The target is a tail assembly chaperone from Leucobacter, possibly a single domain of the full protein. Its site is a mostly helical surface on which leucine, isoleucine and alanine side chains lie among charged and polar ones. The binder is an 88-residue helical miniprotein.

Target sequence: MTETTRTKSAKKPADHKPANTATVKVKYAGAEFEVPVGAASSARLLRLLEKNAIAAAIERLIGDDGYDRLLDAIEDGFGTDDMEKVAEFLGKALEAAGAKN

Starting binder: DPISPEETNAIVLLLALYDALPEEAFRAVARKYLRRFGGERFLRKFRQFIDEKRAAGADPEEIRKYEEVYEYVKKINEELLREERERN

Structure prediction before any mutation:
Amino acid sequence: MTETTRTKSAKKPADHKPANTATVKVKYAGAEFEVPVGAASSARLLRLLEKNAIAAAIERLIGDDGYDRLLDAIEDGFGTDDMEKVAEFLGKALEAAGAKN
Amino acid sequence: DPISPEETNAIVLLLALYDALPEEAFRAVARKYLRRFGGERFLRKFRQFIDEKRAAGADPEEIRKYEEVYEYVKKINEELLREERERN
Repeated sequence: MTETTRTKSAKKPADHKPANTATVKVKYAGAEFEVPVGAASSARLLRLLEKNAIAAAIERLIGDDGYDRLLDAIEDGFGTDDMEKVAEFLGKALEAAGAKN
Repeated sequence: DPISPEETNAIVLLLALYDALPEEAFRAVARKYLRRFGGERFLRKFRQFIDEKRAAGADPEEIRKYEEVYEYVKKINEELLREERERN
């Protein structure tokens, strides 16, 4: 018997959670990125998403250098730094990092 | 009637986040976008986005997923409109 239903919401308490940052690896466009576990539960990330601030959201997940690497990988793989690919990465990263305990 | 870059960003972000966020977080994001871009106008642009993708030959499975997200966002908009009327 399993533990009931898995915790589908994977939410953390909304406290100042400084830093126990295990990461998950996400491959996209031929490159690999480390994304903090639990990122989909971040209130600061949600605020950025509500503002439609996709670049800042990704920079929060993988850093400025990581974002530059992502854009380079997208351009190398697809010929342009297409916003739809950037959004696709963000969704895949959050899904991998967050949700499915 | 073209889709603005800001509208496009919002649409593609909702499509990417639908399965990646907890439902309540997704709803919060969608409600912000519906209010910012005009609920009915935003839904029209979302439909236009899907139609353009279908015409460009997008995978039918992807189109089916886009339709699912569209319908959920439409439901959220209907809830918003009801809430606004009942406020008074």

All structures and outcomes here come from computationally assessing modelled interfaces, and none is measured.

At the start, the binder's first helix lies against target Leu49, Ile54 and a stretch from Glu84 to Glu95. Its second helix meets target Leu46, Leu49, Glu50 and Asn52, and its third reaches target Glu84. Every swap is in the binder, and each mutant is compared with the parent, the best design up to that point.

The first mutant is p.Ala20Ile+p.Lys53Glu. Ala20, in the first helix, rests on target Gly91, Leu94 and Glu95, while Lys53, in the third, forms a salt bridge with target Glu84. The pair is computed to be strongly unfavorable. No reliable pose emerges. Isoleucine may crowd a close approach between helices, and glutamate may repel Glu84, but the effects cannot be separated.

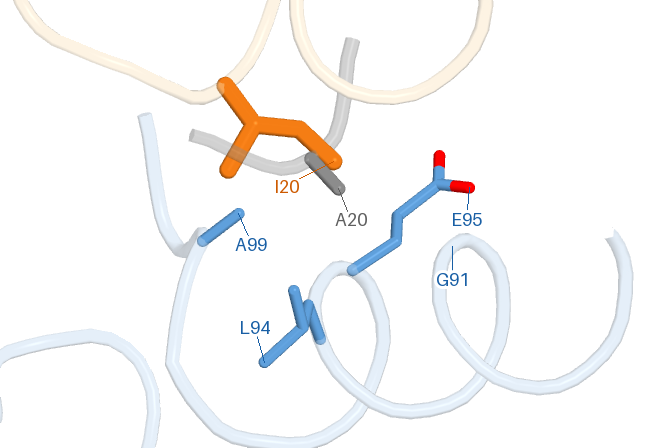
The p.Ala20Ile swap near target Gly91, Leu94, Glu95 and Ala99, with the old side chain gray, the new one orange and target residues blue. The close-ups each come from a single predicted structure, whose polar contacts are dashed; a bond that most other predictions lack is treated as absent in the text.

In p.Val29Phe, the swap replaces a second-helix valine that sits against target Leu49 and Glu50. The mutant underperforms badly in silico. Phenylalanine keeps those partners, but binder Leu21 shifts from target Leu49 to Leu46, and binder Tyr33 stops packing on target Glu50 while gaining a hydrogen bond to Asn52. The ring probably displaces its neighbors.

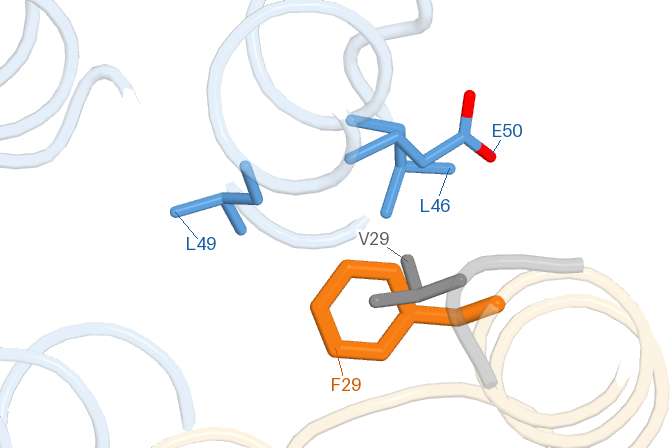
The p.Val29Phe swap beside target Leu46, Leu49 and Glu50.

Leu21, in the loop after the binder's first helix, also touches target Leu49, and p.Leu21His exchanges it for a polar ring. The calculation heavily disfavors this mutant. Its placement is uncertain, but a flat ring is plausibly a poor substitute for leucine's aliphatic fit.

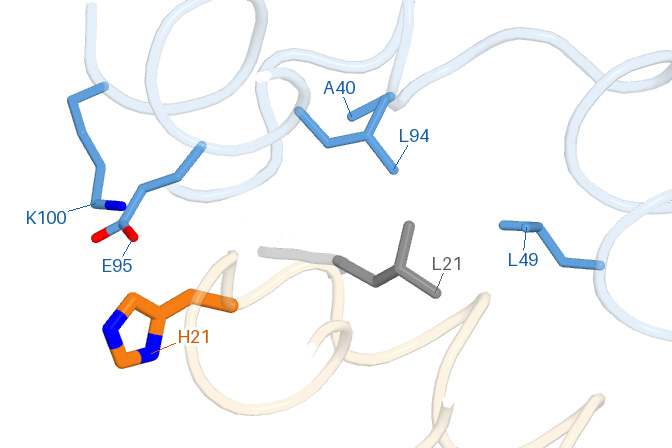
The p.Leu21His mutant laid onto the parent's pose, with target Ala40, Leu49, Leu94, Glu95 and Lys100.

The swap p.Leu17Tyr alters another partner of target Leu49, this one in the first helix. It is predicted to diminish binding sharply. The model finds no dependable arrangement, perhaps because this nonpolar spot cannot accommodate a long ring and its hydroxyl.

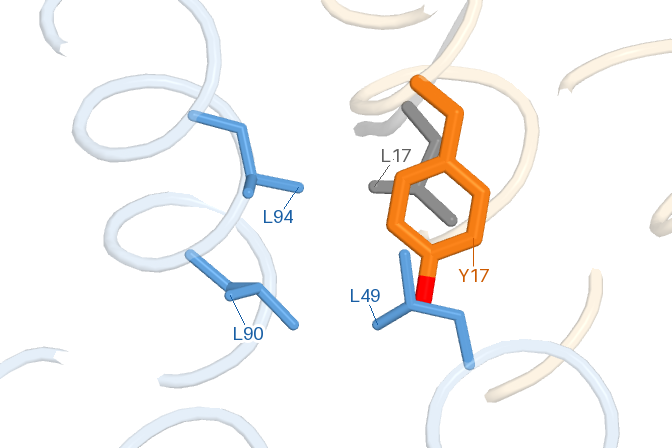
The p.Leu17Tyr swap with target Leu49, Leu90 and Leu94.

With p.Ala25Ile, a second-helix residue touching target Leu46 grows larger. The computed outcome is essentially unchanged, and the parent stays. Isoleucine still meets Leu46, while binder Arg36 gains contact with target Lys51 and binder Leu21 loses target Leu49. There seems to be room here, but little reward for nonpolar bulk alone.

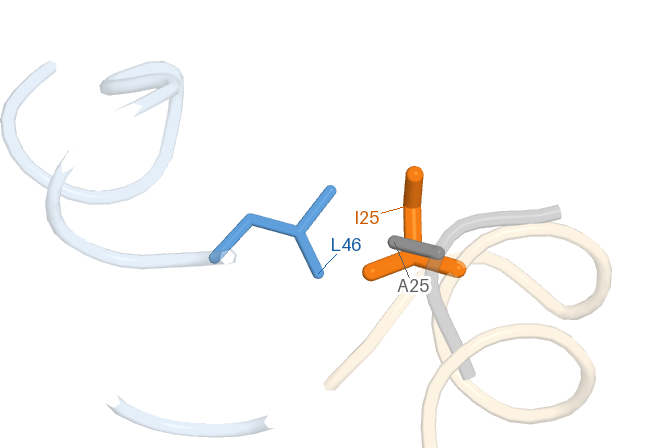
The p.Ala25Ile swap next to target Leu46.

Next, p.Leu13Tyr replaces the first-helix leucine that spans target Leu49 and Ile54. This is computed to be highly unfavorable. Tyrosine keeps Ile54 but trades Leu49 for target Met83 and Ala87, and binder Leu17 picks up target Leu90. The ring apparently fits the hydrophobic patch less well despite finding new partners.

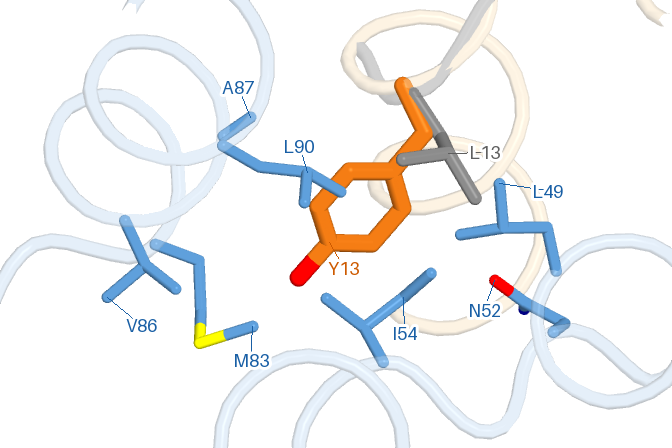
The p.Leu13Tyr swap among target Leu49, Asn52, Ile54, Met83, Val86, Ala87 and Leu90.

The mutant p.Leu21Trp returns to the loop leucine resting on target Leu49. It falls far short of the parent in silico. As with histidine, no pose can be trusted. Since both rings fare poorly, leucine's shape may matter as much as its hydrophobicity.

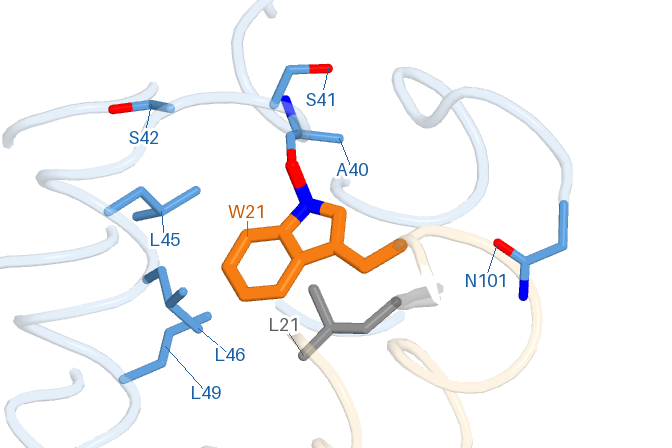
The p.Leu21Trp swap with target Ala40, Ser41, Ser42, Leu45, Leu46, Leu49 and Asn101.

In p.Ala10Ser+p.Arg36Tyr, first-helix Ala10 only grazes target Asn52, and second-helix Arg36 brushes target Lys51 and Asn52. The calculation is indifferent, so neither swap is kept. Serine hydrogen-bonds to Asn52, while tyrosine finds no lasting partner. Binder Pro22 gains target Asn101 and binder Val12 loses target Ala87, so small gains and losses may cancel.

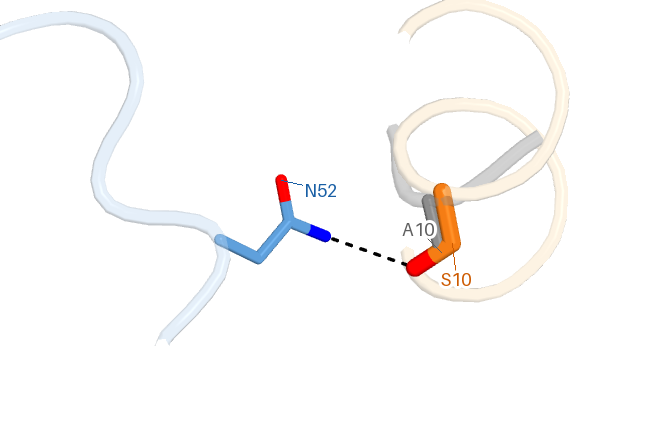
The p.Ala10Ser swap beside target Asn52.

The swap p.Ala25Lys puts a long, charged side chain in place of the alanine on target Leu46. It is predicted to boost binding, and this mutant becomes the parent. Lysine keeps the Leu46 contact and hydrogen-bonds to the backbone of target Ala40. Its hydrocarbon stem can pack while its amine reaches a polar partner, which may explain its advantage over isoleucine.

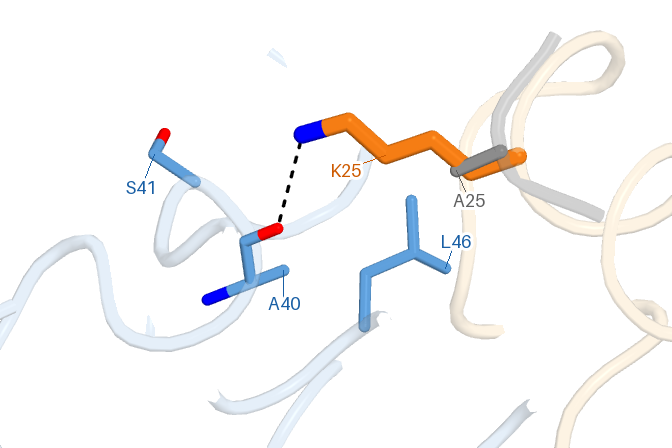
The p.Ala25Lys swap with target Ala40, Ser41 and Leu46.

On this parent, p.Ala10Val enlarges the alanine at the fringe of target Asn52. The mutant is strongly disfavored by the calculation. Valine still only skims Asn52. Binder Tyr33 gains a hydrogen bond to the Asn52 backbone, but binder Val29 loses target Leu49 and binder Arg36 loses its bond to the target Lys51 backbone. A branched side chain may disturb the seating of the second helix.

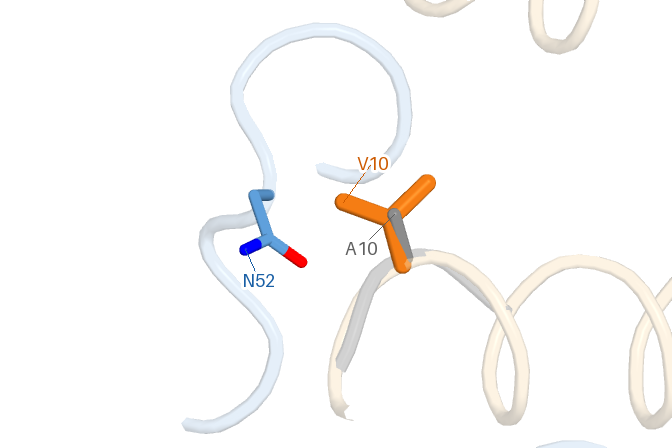
The p.Ala10Val swap near target Asn52, with the old binder laid onto the new pose.

Ala28, in the second helix, lies just within reach of target Glu50, and p.Ala28Ser gives it a hydroxyl. The mutant outperforms the parent in silico and replaces it. Serine hydrogen-bonds to Glu50, probably helping by supplying a donor to the carboxylate with very little added bulk.

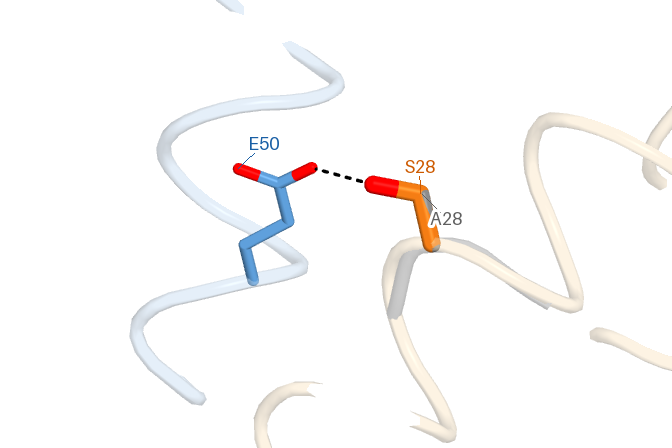
The p.Ala28Ser swap beside target Glu50.

The swap p.Arg47Gln removes a third-helix charge that has no persistent target contact. Predicted binding stays about level, and the swap is dropped. Glutamine is equally detached, as expected away from the interface, although binder Asn9 gains contact with target Ile54.

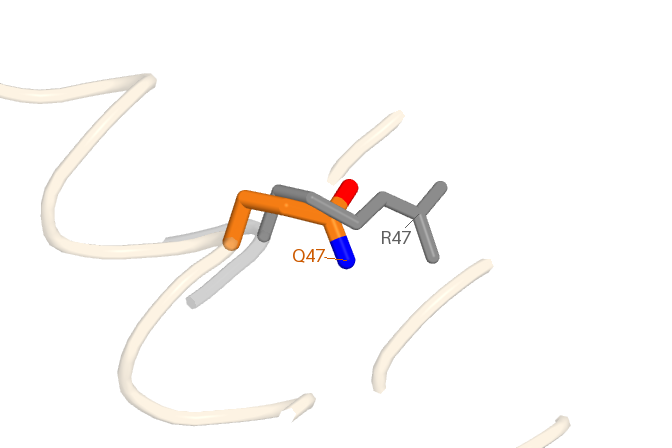
The p.Arg47Gln swap, with no target residue close enough to draw.

In p.Asp19Val, the old residue sits late in the first helix and lightly touches target Glu95 and Lys100. The swap is computed to be very unfavorable. Valine retains only a glancing contact with Glu95, and binder Pro22 loses target Ala99. A branched, nonpolar group may suit this charged edge poorly.

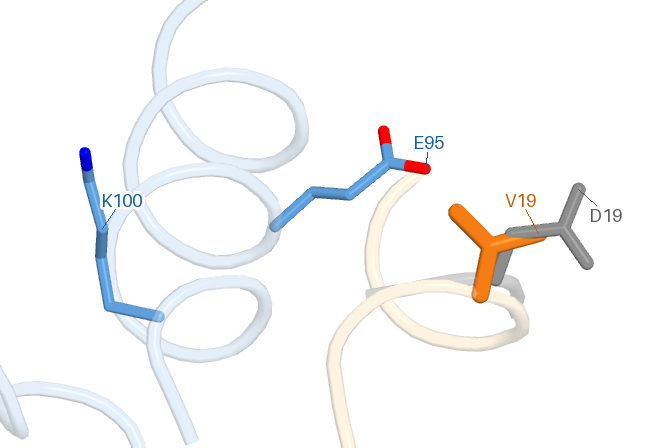
The p.Asp19Val swap with target Glu95 and Lys100.

The mutant p.Asp19Ser changes the same aspartate beside target Glu95 and Lys100. It is computed to be roughly neutral and is not retained. Serine also loses Lys100 and only grazes Glu95, so the missing charge is unlikely to explain valine's penalty. A small polar residue appears sufficient.

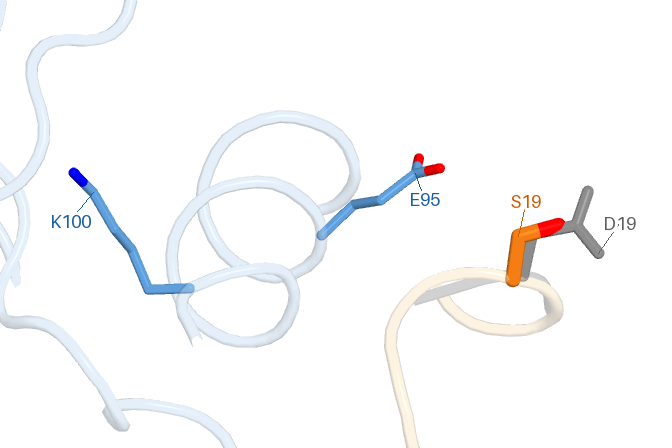
The p.Asp19Ser swap with target Glu95 and Lys100.

The pair p.Ala10Thr+p.Val12Arg changes the alanine near target Asn52 and a first-helix valine lying on target Glu84 and Ala87. Together they are predicted to diminish binding greatly. Threonine remains marginal to Asn52, and arginine keeps only Glu84. Binder Ala16 also loses Ala87, though binder Ala20 gains target Leu94 and Glu95 and binder Tyr33 bonds to the target Glu50 backbone. Either lost packing on Ala87 or branching at position 10, as with valine, could be responsible.

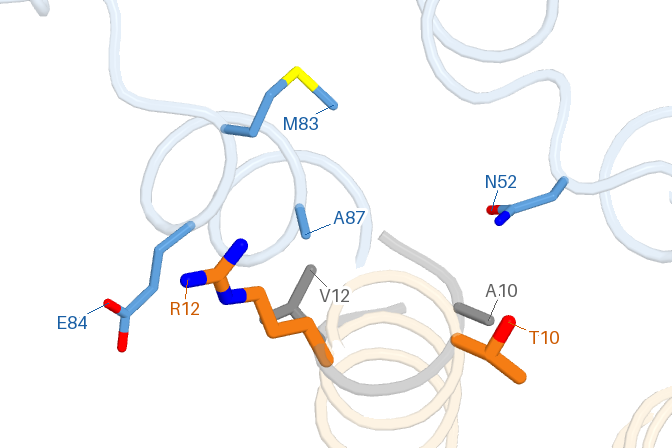
The p.Ala10Thr and p.Val12Arg swaps with target Asn52, Met83, Glu84 and Ala87.

In p.Thr8Tyr+p.Leu15Ile, both old residues belong to the first helix and neither holds a stable target contact. The calculation favors the pair, and both swaps pass into the new parent. Tyrosine packs against target Asp82 and hydrogen-bonds to it, while isoleucine stays off the target and binder Pro22 loses target Ala99. Tyrosine's longer reach is a plausible explanation, but neither swap is tested alone.

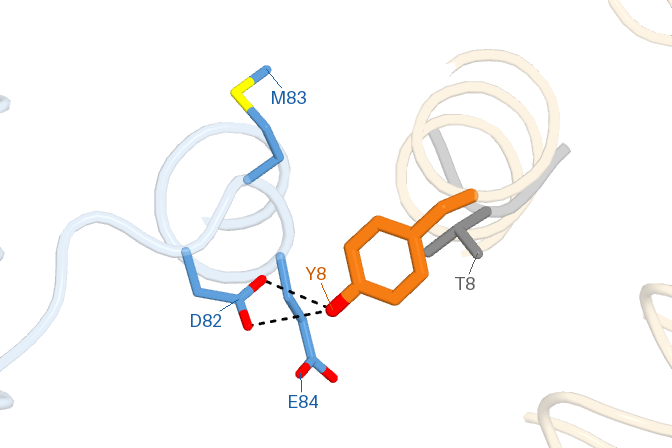
The p.Thr8Tyr swap with target Asp82, Met83 and Glu84.

The swap p.Lys75Glu reverses a charge in the fourth helix, at a residue that does not engage the target. It makes little difference in silico, and the parent stands. Glutamate likewise has no target partner, which fits the outcome, though binder Pro22 regains target Ala99.

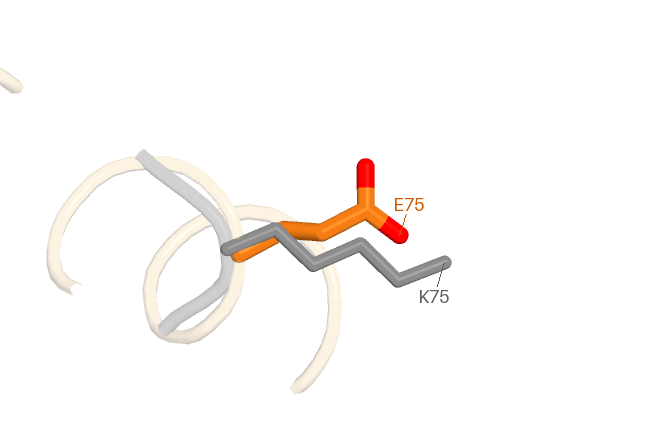
The p.Lys75Glu swap, with no target residue near enough to show.

For p.Asn9Ser+p.Leu13Phe, the parent's first helix has Asn9 against target Ile54 and Met83, and Leu13 against Ile54. This mutant underperforms by a wide margin in silico. Serine makes only faint contact with target Asn52, Ile54 and Met83, while phenylalanine meets target Ile54, Ala87 and Leu90. The result echoes tyrosine at position 13, but the loss of asparagine's packing may also contribute.

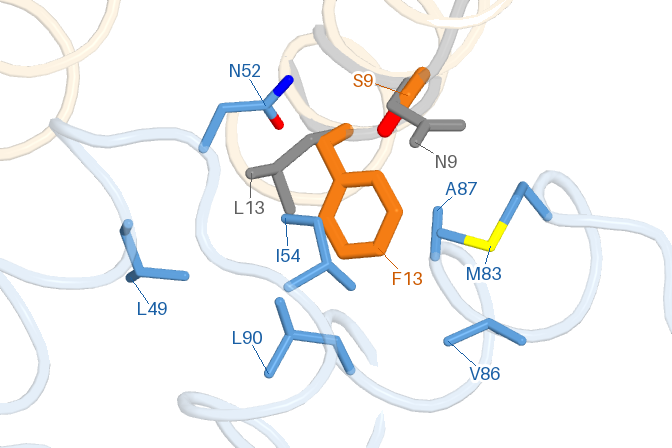
The p.Asn9Ser and p.Leu13Phe swaps among target Leu49, Asn52, Ile54, Met83, Val86, Ala87 and Leu90.

With p.Tyr33Leu, the second helix gives up a tyrosine that hydrogen-bonds to the target Leu49 backbone and lies against target Glu50 and Asn52. The swap is computed to be favorable and is carried forward. Leucine touches only Asn52, and the backbone of binder Ala10 gains a hydrogen bond to that residue. The smaller side chain may let Asn52 settle against the first helix, although the contacts do not fully explain the gain.

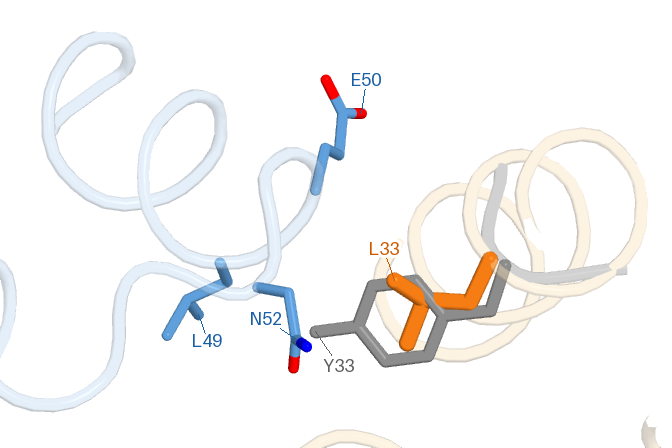
The p.Tyr33Leu swap with target Leu49, Glu50 and Asn52.

The best design overall carries p.Thr8Tyr+p.Leu15Ile+p.Ala25Lys+p.Ala28Ser+p.Tyr33Leu. It far outperforms the starting binder in silico, and its interface is modelled with confidence.

Final binder: DPISPEEYNAIVLLIALYDALPEEKFRSVARKLLRRFGGERFLRKFRQFIDEKRAAGADPEEIRKYEEVYEYVKKINEELLREERERN

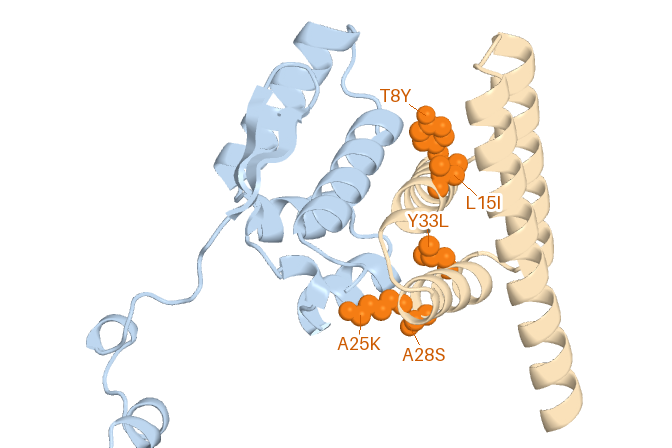
The whole final complex, with the target pale blue, the binder pale orange and side chains that differ from the start shown as orange spheres.

For this target, the predictions favor an aliphatic center. Binder Leu13, Leu17 and Val29 cover target Leu49, with Leu13 also reaching Ile54, and nearby Leu21 is best left as leucine. Compact binder Val12, Ala16 and Ala20 lie along the target helix bearing Ala87 and Gly91, while binder Asn9 meets target Ile54 and Met83.

Around that center, the predictions favor polar groups that reach target acids. Binder Ser28 and Lys32 pair with Glu50, Lys53 and Tyr66 with Glu84, and Tyr8, introduced together with Ile15, with Asp82. Lysine is preferred at binder position 25 over target Leu46, although its bond to Ala40 is absent from the final model. Leucine is preferred at position 33, beside target Asn52, which hydrogen-bonds to the binder backbone at Glu6 and Ala10.

The calculations argue against rings at binder positions 13, 17, 21 and 29, and against branched side chains such as valine at 10 and 19, where small residues are tolerated. Isoleucine at 20, glutamate at 53 and arginine at 12 also warrant caution, though each appears only in a paired swap. The charge changes at 47 and 75, away from the target, bring no predicted benefit.